# Mutations in a minibinder against a Desulfovibrionaceae response regulatory domain-containing protein

Target sequence: MPASIRLDIAITDRNPHVREFLCRELCGEGHRVGALAGAGQLLEGLRGGHPPQVLVLDPEAAGPRLAEVAASLKRCPEVLVLLHVFEGEGQQPGFEGAFVVEKQPDIGALKAAIRALAAQFAGRGPDRAQQQEKP

Starting binder sequence: SEEEEEEEELRELYRFLRRVLRRLRPEKAERFRRVIERESDDDEPYVATVRAILDEPADADVDDEEEQRELLHRAVYLYELIEFLARRMLRRRQ

Folding the sequences together gives this model.
């Protein structure tokens, strides 16, 4: 089994228990995962020049500063944003280019989305035709 | 129908939560009870259902403290899914 590319992931959620749950699940996939309690820690990380490769964002964790987070992320286009939201909450102003994963009892969908992003960083996920198989 | 699909989804969420909760040691089950007391209105039917599940006989077959914490965290995640779905269903009936 090829180890997926190890990603630097920041996760957010309004609930500290959920942050711990997500952190453990994604660390079990081999990633380096940091939990952010809210917008303040996220924004400080972005300003400090240590952005994650992937941000798993619960918009409620950003709260009233969600628009500020959106603006800062536009200045960091290298950060891939994955909204982790309840059904019907995938439309967030300022996050039109973000990936959306609905919260599910089986975390498999989130893990699959992150594996797909890991493949994109490897440069082989969506463009497998780069291999010699295709003349 | 949409209502029947949501009711089935809610039943499935209760089943998932039940599996996790019955594996908790008593102190973790008590911590979970405190989480729902803090986060939820006791008058809501879904809260009463979850409390009834929490009162069912436990089968704490996991000794490891880290695994116990993981179960607690997963239970809270499942609870938030239940809360969201149950509140949405209530709003649609009003």
């Amino acid at each position: 089994m090829p180890a997926s590319i190890r990603l630097d992931i920041a996760i957010t959620d309004r609930n500290p228990h959920v942050r711990e749950f997500l952190c453990r699940e994604l660390c079990g996939e081999g990633h380096r995962v940091g939990a952010l309690a809210g917008a303040g820690q996220l924004l400080e990380g972005l300003r400090g020049g240590h952005p994650p490769q992937v941000l798993v964002l619960d918009p409620e964790a950003a709260g009233p500063r969600l628009a500020e987070v959106a603006a800062s992320l536009k200045r960091c286009p290298e950060v891939l944003v994955l909204l982790h939201v309840f059904e019907g909450e995938g439309q967030q102003p300022g996050f039109e280019g973000a990936f959306v994963v609905e919260k599910q009892p089986d975390i498999g969908a989130l893990k699959a989305a992150i594996r797909a992003l890991a493949a994109q960083f490897a440069g082989r996920g969506p463009d497998r035709a780069q291999q010699q198989e295709k003349p | 129908s949409e209502e029947e699909e949501e009711e089935e989804e809610l039943r499935e969420l209760y089943r998932f939560l039940r599996r996790v909760l019955r594996r908790l040691r008593p102190e973790k089950a008590e911590r979970f009870r405190r989480v729902i007391e803090r986060e939820s209105d006791d008058d809501e039917p879904y809260v009463a259902t979850v409390r009834a599940i929490l009162d069912e006989p436990a089968d704490a077959d996991v000794d490891d403290e880290e695994e116990q914490r993981e179960l607690l965290h997963r239970a809270v995640y499942l609870y938030e899914l239940i809360e969201f779905l149950a509140r949405r269903m209530l709003r649609r009936r009003q």

Every structure and binding outcome described here was computed, not measured.

## Glu80Tyr

Glu80Tyr, in the binder's fourth helix, was predicted to destabilize the complex greatly relative to the starting design, the initial baseline. Glu80 had formed a salt bridge with target Arg14 and a hydrogen bond with Asn15, despite lying near the acidic Asp13. Tyrosine rested against Arg14, Asn15 and Val18 without either bond, and binder Glu39 also lost its hydrogen bond to Asn15. A rigid, bulky ring probably fitted this polar patch poorly.

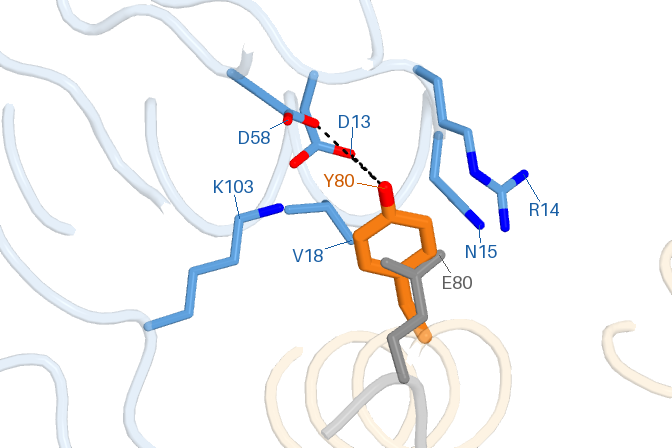
Glu80Tyr near target Asp13, Arg14, Asn15 and Val18, with the old side chain in gray, the new one in orange and target residues in blue. Each close-up shows one of several predicted models, with close polar atoms joined by dashes; some don't hold up in repeat predictions, and the text doesn't count them.

## Phe84His

The modelled interface improved with Phe84His, and this mutant became the baseline. Phenylalanine, one turn further along helix 4, had lain against Phe86 in a target loop. Histidine preserved that contact and added a hydrogen bond to target Glu89. A small ring with polar nitrogens seemed well suited to an aromatic partner flanked by acids.

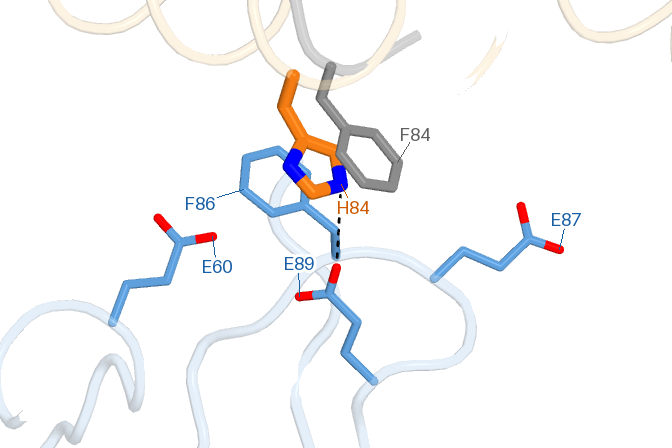
Phe84His beside target Phe86, Glu87 and Glu89.

## Glu39Asn + Glu66Asp + His84Ile

Predicted binding was sharply reduced by Glu39Asn + Glu66Asp + His84Ile. Asn39, in helix 2, gave up the hydrogen bond to target Asn15, and the shorter Asp66, in helix 4, lost the salt bridge to target Arg24. Ile84 still met target Phe86 but could not hydrogen-bond to Glu89. New contacts elsewhere, including binder Leu85 and Arg88 with Phe86, apparently did not compensate. No single mutation could be blamed, and none was kept.

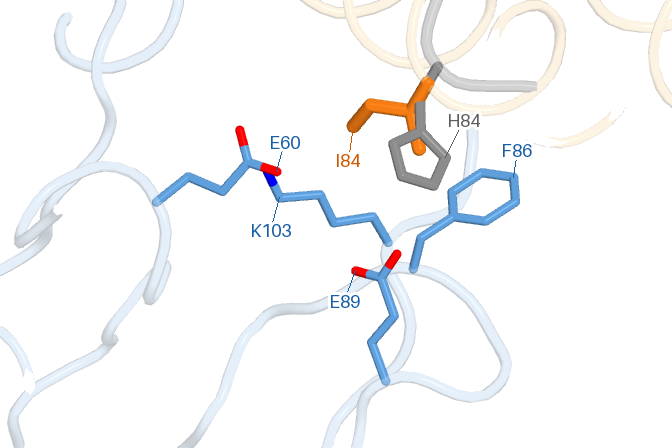
His84Ile with target Glu60, Phe86, Glu89 and Lys103.

## Arg31Lys

Arg31Lys left predicted binding essentially unchanged and was not adopted. Arg31, in helix 2, had only grazed target His17, and lysine made no consistent contact. Binder Glu66 and Leu72 lost some packing against the target, with little apparent cost. Position 31 was probably too peripheral for an exchange of basic residues to matter.

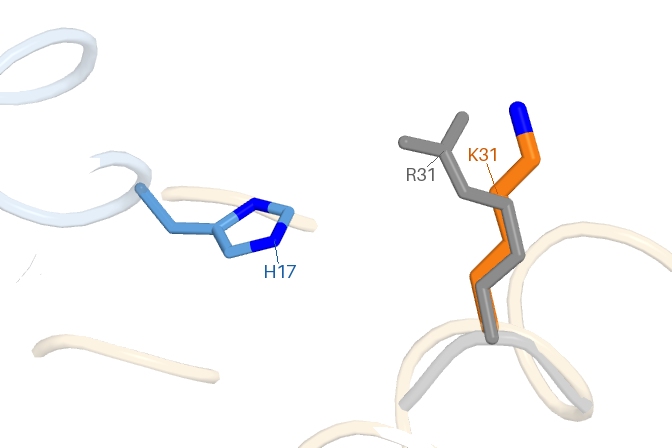
Arg31Lys near target His17.

## Val76Ser

Val76Ser was predicted to destabilize the complex, so the baseline stood. Both side chains, in helix 4, touched His17 on a target helix, but serine offered the ring less nonpolar surface. Binder Leu72 also lost contact with His17, and Glu39 lost its hydrogen bond to target Asn15. Valine may have filled this space more snugly.

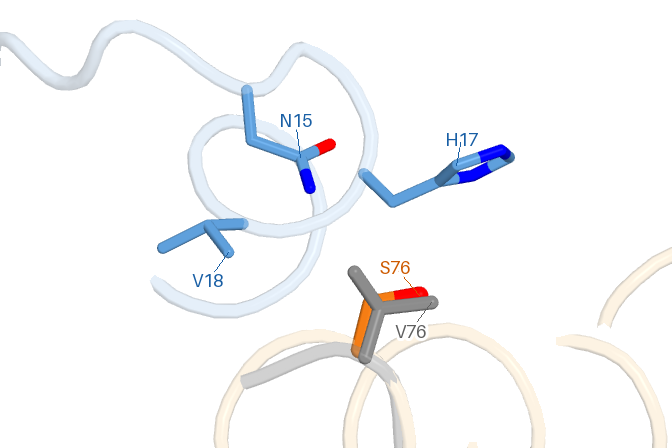
Val76Ser among target Asn15, His17 and Val18.

## His84Trp

With His84Trp, the modelled interface deteriorated, and histidine was retained. The larger ring reached target Glu87 as well as Phe86, and binder Glu80 gained contact with Phe86, but the hydrogen bond to target Glu89 disappeared. Extra surface seemed a poor trade for a well-placed polar bond.

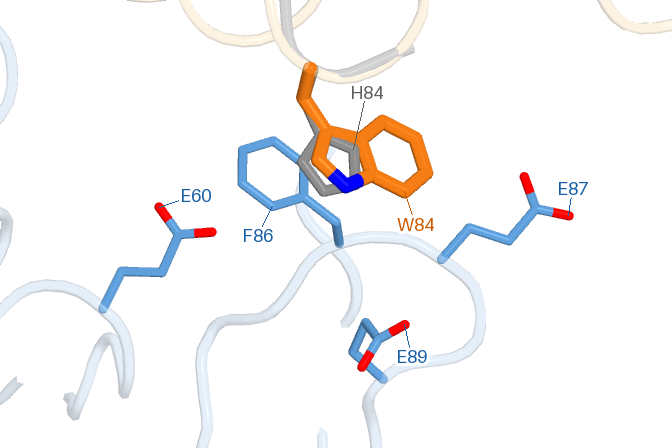
His84Trp beside target Phe86, Glu87 and Glu89.

## His73Asn + Tyr77His + His84Val

His73Asn + Tyr77His + His84Val, all in helix 4, greatly reduced predicted binding and was discarded. The mutant could not be placed reliably on the target, so only its former contacts could be described. His73 had hydrogen-bonded to target His17 and touched Glu20 and Phe21. Tyr77 had nestled among target Val18, Phe21 and Gln104, bonding to the Gln104 backbone, while His84 had engaged Phe86 and Glu89. Shrinking these side chains together probably removed too much of the interface, though their individual roles were not separated.

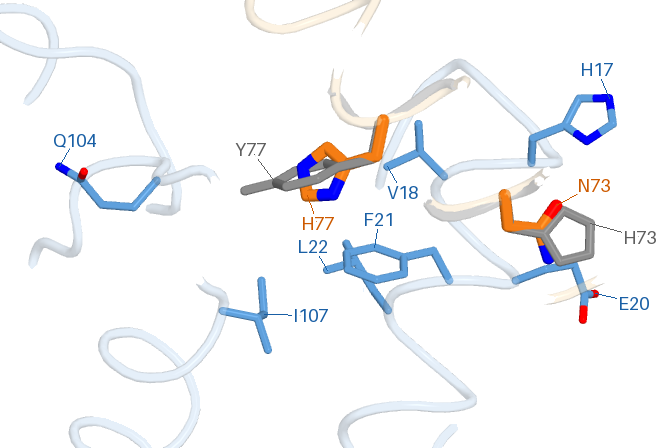
Tyr77His and His73Asn, laid onto the earlier design's pose, near target His17, Val18, Phe21 and Gln104.

## Leu13Phe + Val76Leu + Tyr77Phe

The modelled interface deteriorated markedly with Leu13Phe + Val76Leu + Tyr77Phe, and the baseline stayed. Phe13, in helix 1, still met target Pro105, and Leu76 still met His17. Phe77 kept tyrosine's neighbors and also reached target Ile107, but it had no hydroxyl to bond to the Gln104 backbone. Binder Glu39 lost its bond to Asn15 too. The missing hydroxyl was a plausible cause, as was crowding at positions 13 and 76, but none was tested alone.

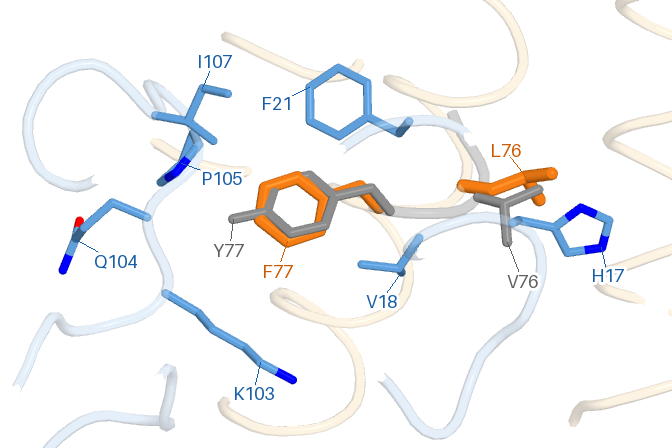
Tyr77Phe and Val76Leu with target His17, Val18, Phe21, Gln104 and Ile107.

## Glu80Pro

A large predicted destabilization followed Glu80Pro, which was dropped. Glutamate's salt bridge to target Arg14, hydrogen bond to Asn15 and contact with Val18 gave way to a faint touch on Phe86. Proline also lacks the backbone NH that a helix needs, so it may have distorted the binder's main contact helix.

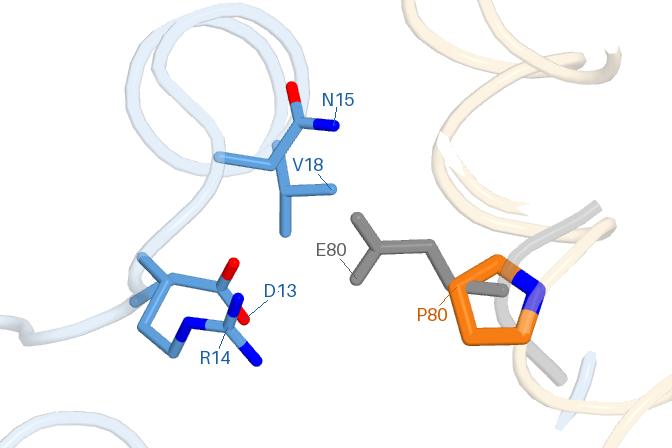
Glu80Pro near target Asp13, Arg14, Asn15 and Val18.

## His84Arg

His84Arg reduced predicted binding and did not replace the baseline. Arginine stayed against target Phe86 and formed a salt bridge with Glu60, but it lost the Glu89 hydrogen bond and brought its charge close to target Lys103. That repulsion may have offset the new bridge. As with phenylalanine and tryptophan, the side chain that missed Glu89 fared worse than histidine.

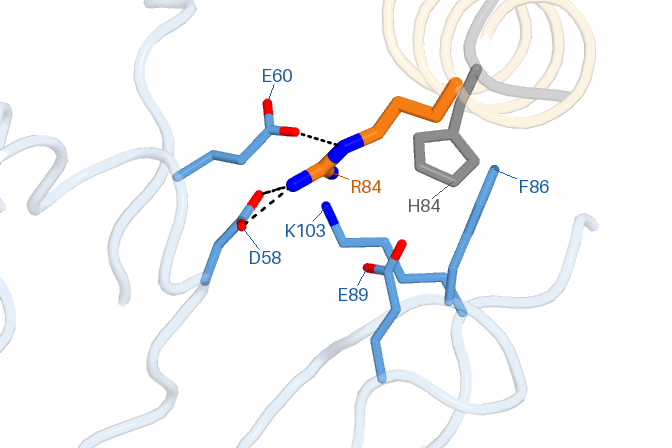
His84Arg among target Glu60, Phe86, Glu89 and Lys103.

## Glu70Ala

Glu70Ala was predicted to stabilize the complex and joined Phe84His in the baseline. Glu70, in helix 4, had formed a salt bridge with target Arg24 but also sat near target Glu25. Alanine kept contact with Arg24 while shedding both the bridge and the repulsion. Relief of that repulsion, perhaps with alanine's preference for helices, may have outweighed the loss. Elsewhere, binder Glu80 gained a salt bridge to target Lys103, while binder His73 lost its hydrogen bond to His17.

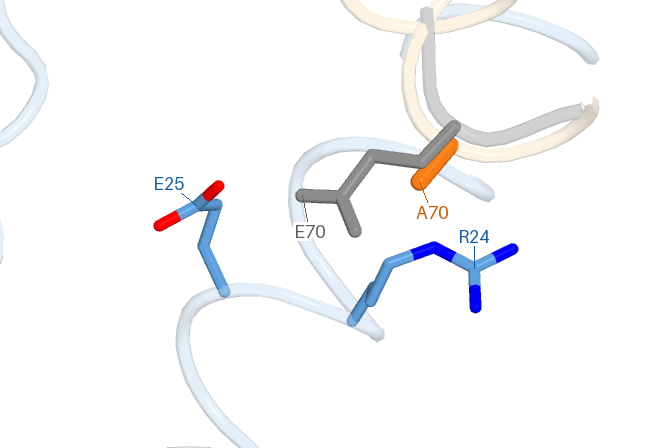
Glu70Ala beside target Arg24 and Glu25.

## Glu9Arg + His73Asp + Leu90Ala

Predicted binding improved with Glu9Arg + His73Asp + Leu90Ala, and all three were carried forward. In helix 1, Arg9 turned a like-charge encounter with target Glu87 into a salt bridge, although binder Arg88 lost its own bridge to that residue. Asp73 kept contact with target His17 and Phe21, no longer touched Glu20, and gained a hydrogen bond to His17 and a salt bridge to Arg24. Position 90 had no lasting target contact before or after. Better charge matching was the likely explanation, but the credit could not be divided.

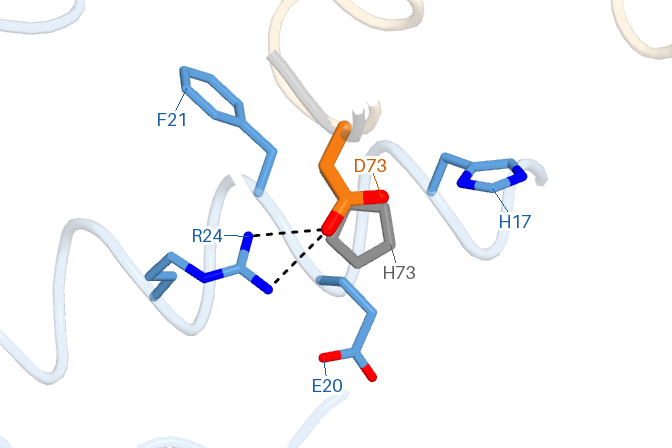
His73Asp with target His17, Glu20, Phe21 and Arg24.

## Arg74Gln

Arg74Gln made no appreciable difference to predicted binding, and arginine stayed. Arg74, in helix 4, had leaned on target Phe21 and formed a salt bridge with Glu25. Glutamine kept only the Phe21 contact, suggesting that the bridge contributed little.

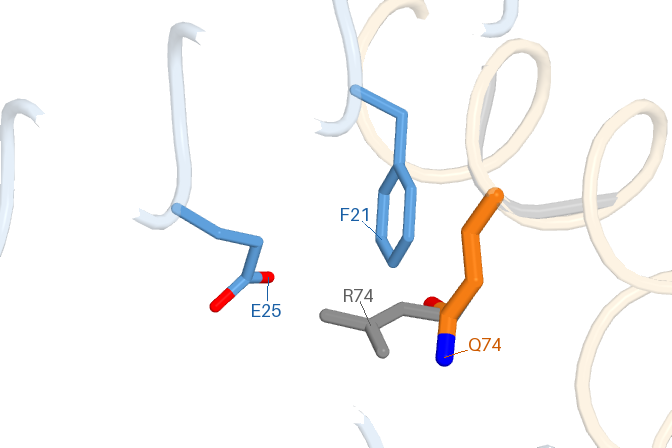
Arg74Gln beside target Phe21 and Glu25.

## Val76Ile

The modelled interface deteriorated with Val76Ile, which was not kept. Isoleucine still touched target His17, and binder Glu80 gained some contact with Asn15, but binder Leu72 lost its contact with His17, as it had with serine. Because both a smaller polar residue and a larger nonpolar one did worse, the site appeared to prefer valine's size and shape. The contacts alone did not establish why.

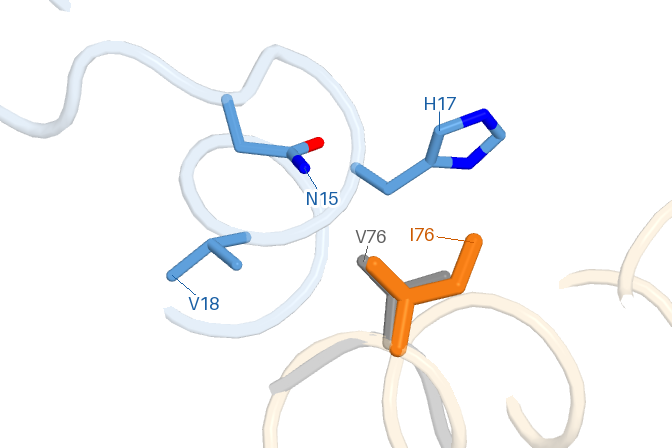
Val76Ile among target Asn15, His17 and Val18.

## Glu80Met

Predicted binding was about the same after Glu80Met, so the baseline was unaltered. In this baseline, Glu80 no longer bridged to target Arg14, though it still bonded to Asn15, touched Val18 and lay near Asp13. Methionine only brushed Asn15, Val18 and Phe86. Losing the hydrogen bond may have been balanced by removing the repulsion from Asp13. A flexible, helix-compatible chain seemed acceptable where tyrosine and proline had not been, although those were tested on earlier baselines.

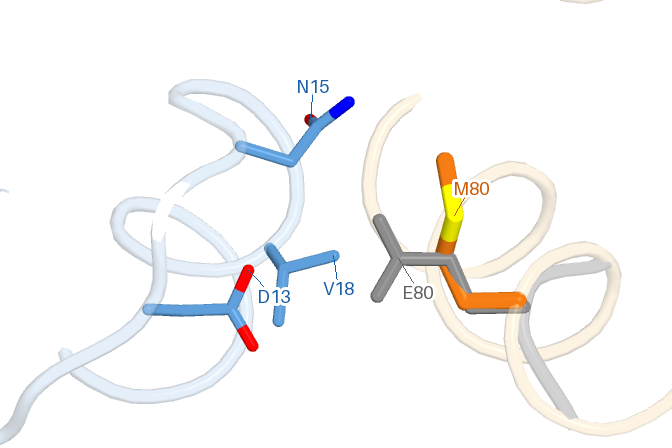
Glu80Met near target Asp13, Asn15 and Val18.

## Arg74Lys

Arg74Lys had no clear effect on the modelled interface and was not adopted. Lysine maintained contact with target Phe21 but, despite its charge, did not bridge to Glu25. Like glutamine, it suggested that a long side chain against Phe21 was sufficient here.

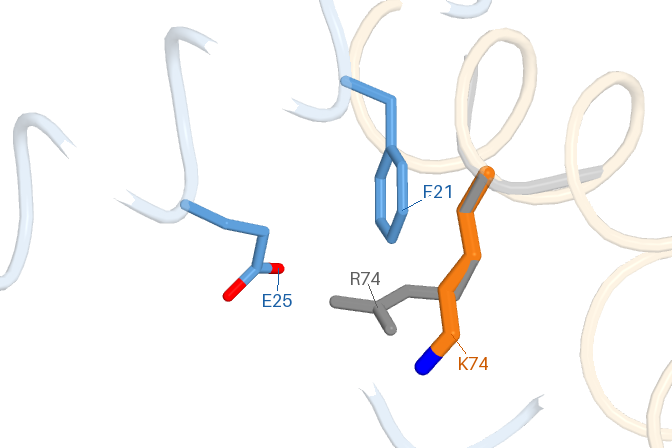
Arg74Lys beside target Phe21 and Glu25.

## The final design

The best design carried Glu9Arg + Glu70Ala + His73Asp + Phe84His + Leu90Ala. Its predicted binding was greatly improved over the start, and its interface was modelled with confidence.

Final binder sequence: SEEEEEEERLRELYRFLRRVLRRLRPEKAERFRRVIERESDDDEPYVATVRAILDEPADADVDDEEEQRALLDRAVYLYELIEHLARRMARRRQ

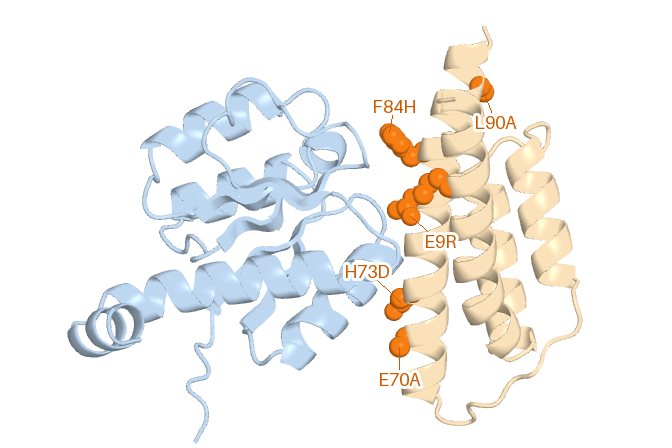
The whole final complex, with the target in pale blue, the binder in pale orange and side chains that differ from the start as orange spheres.

## What the predictions favored

Binder helix 4 carried most of the interface. At its center, Tyr77 contacted target Val18, Phe21 and Ile107 and hydrogen-bonded to the Gln104 backbone. Both mutants that replaced it fared much worse, though each carried other mutations. Binder Leu13, Phe16, Leu78 and Leu81 supplied nonpolar surface around target Pro105, but were never varied alone.

The clearest preferences were for valine at binder position 76, against target His17, and histidine at 84, where it could both meet Phe86 and bond to Glu89. Around the edges, the predictions favored charges that suited all their neighbors: alanine at 70, near both Arg24 and Glu25, and, as part of a joint change, aspartate at 73 facing His17 and Arg24 with arginine at 9 facing Glu87. Position 80 accepted glutamate or methionine, position 74 accepted arginine, lysine or glutamine, and position 31 accepted either arginine or lysine.

The predictions argued against tyrosine or proline at 80, serine or isoleucine at 76, and phenylalanine, tryptophan or arginine at 84. They also cautioned against valuing a salt bridge for its own sake, since those from Glu70 and Arg84, each with a like charge nearby, belonged to the less favored design.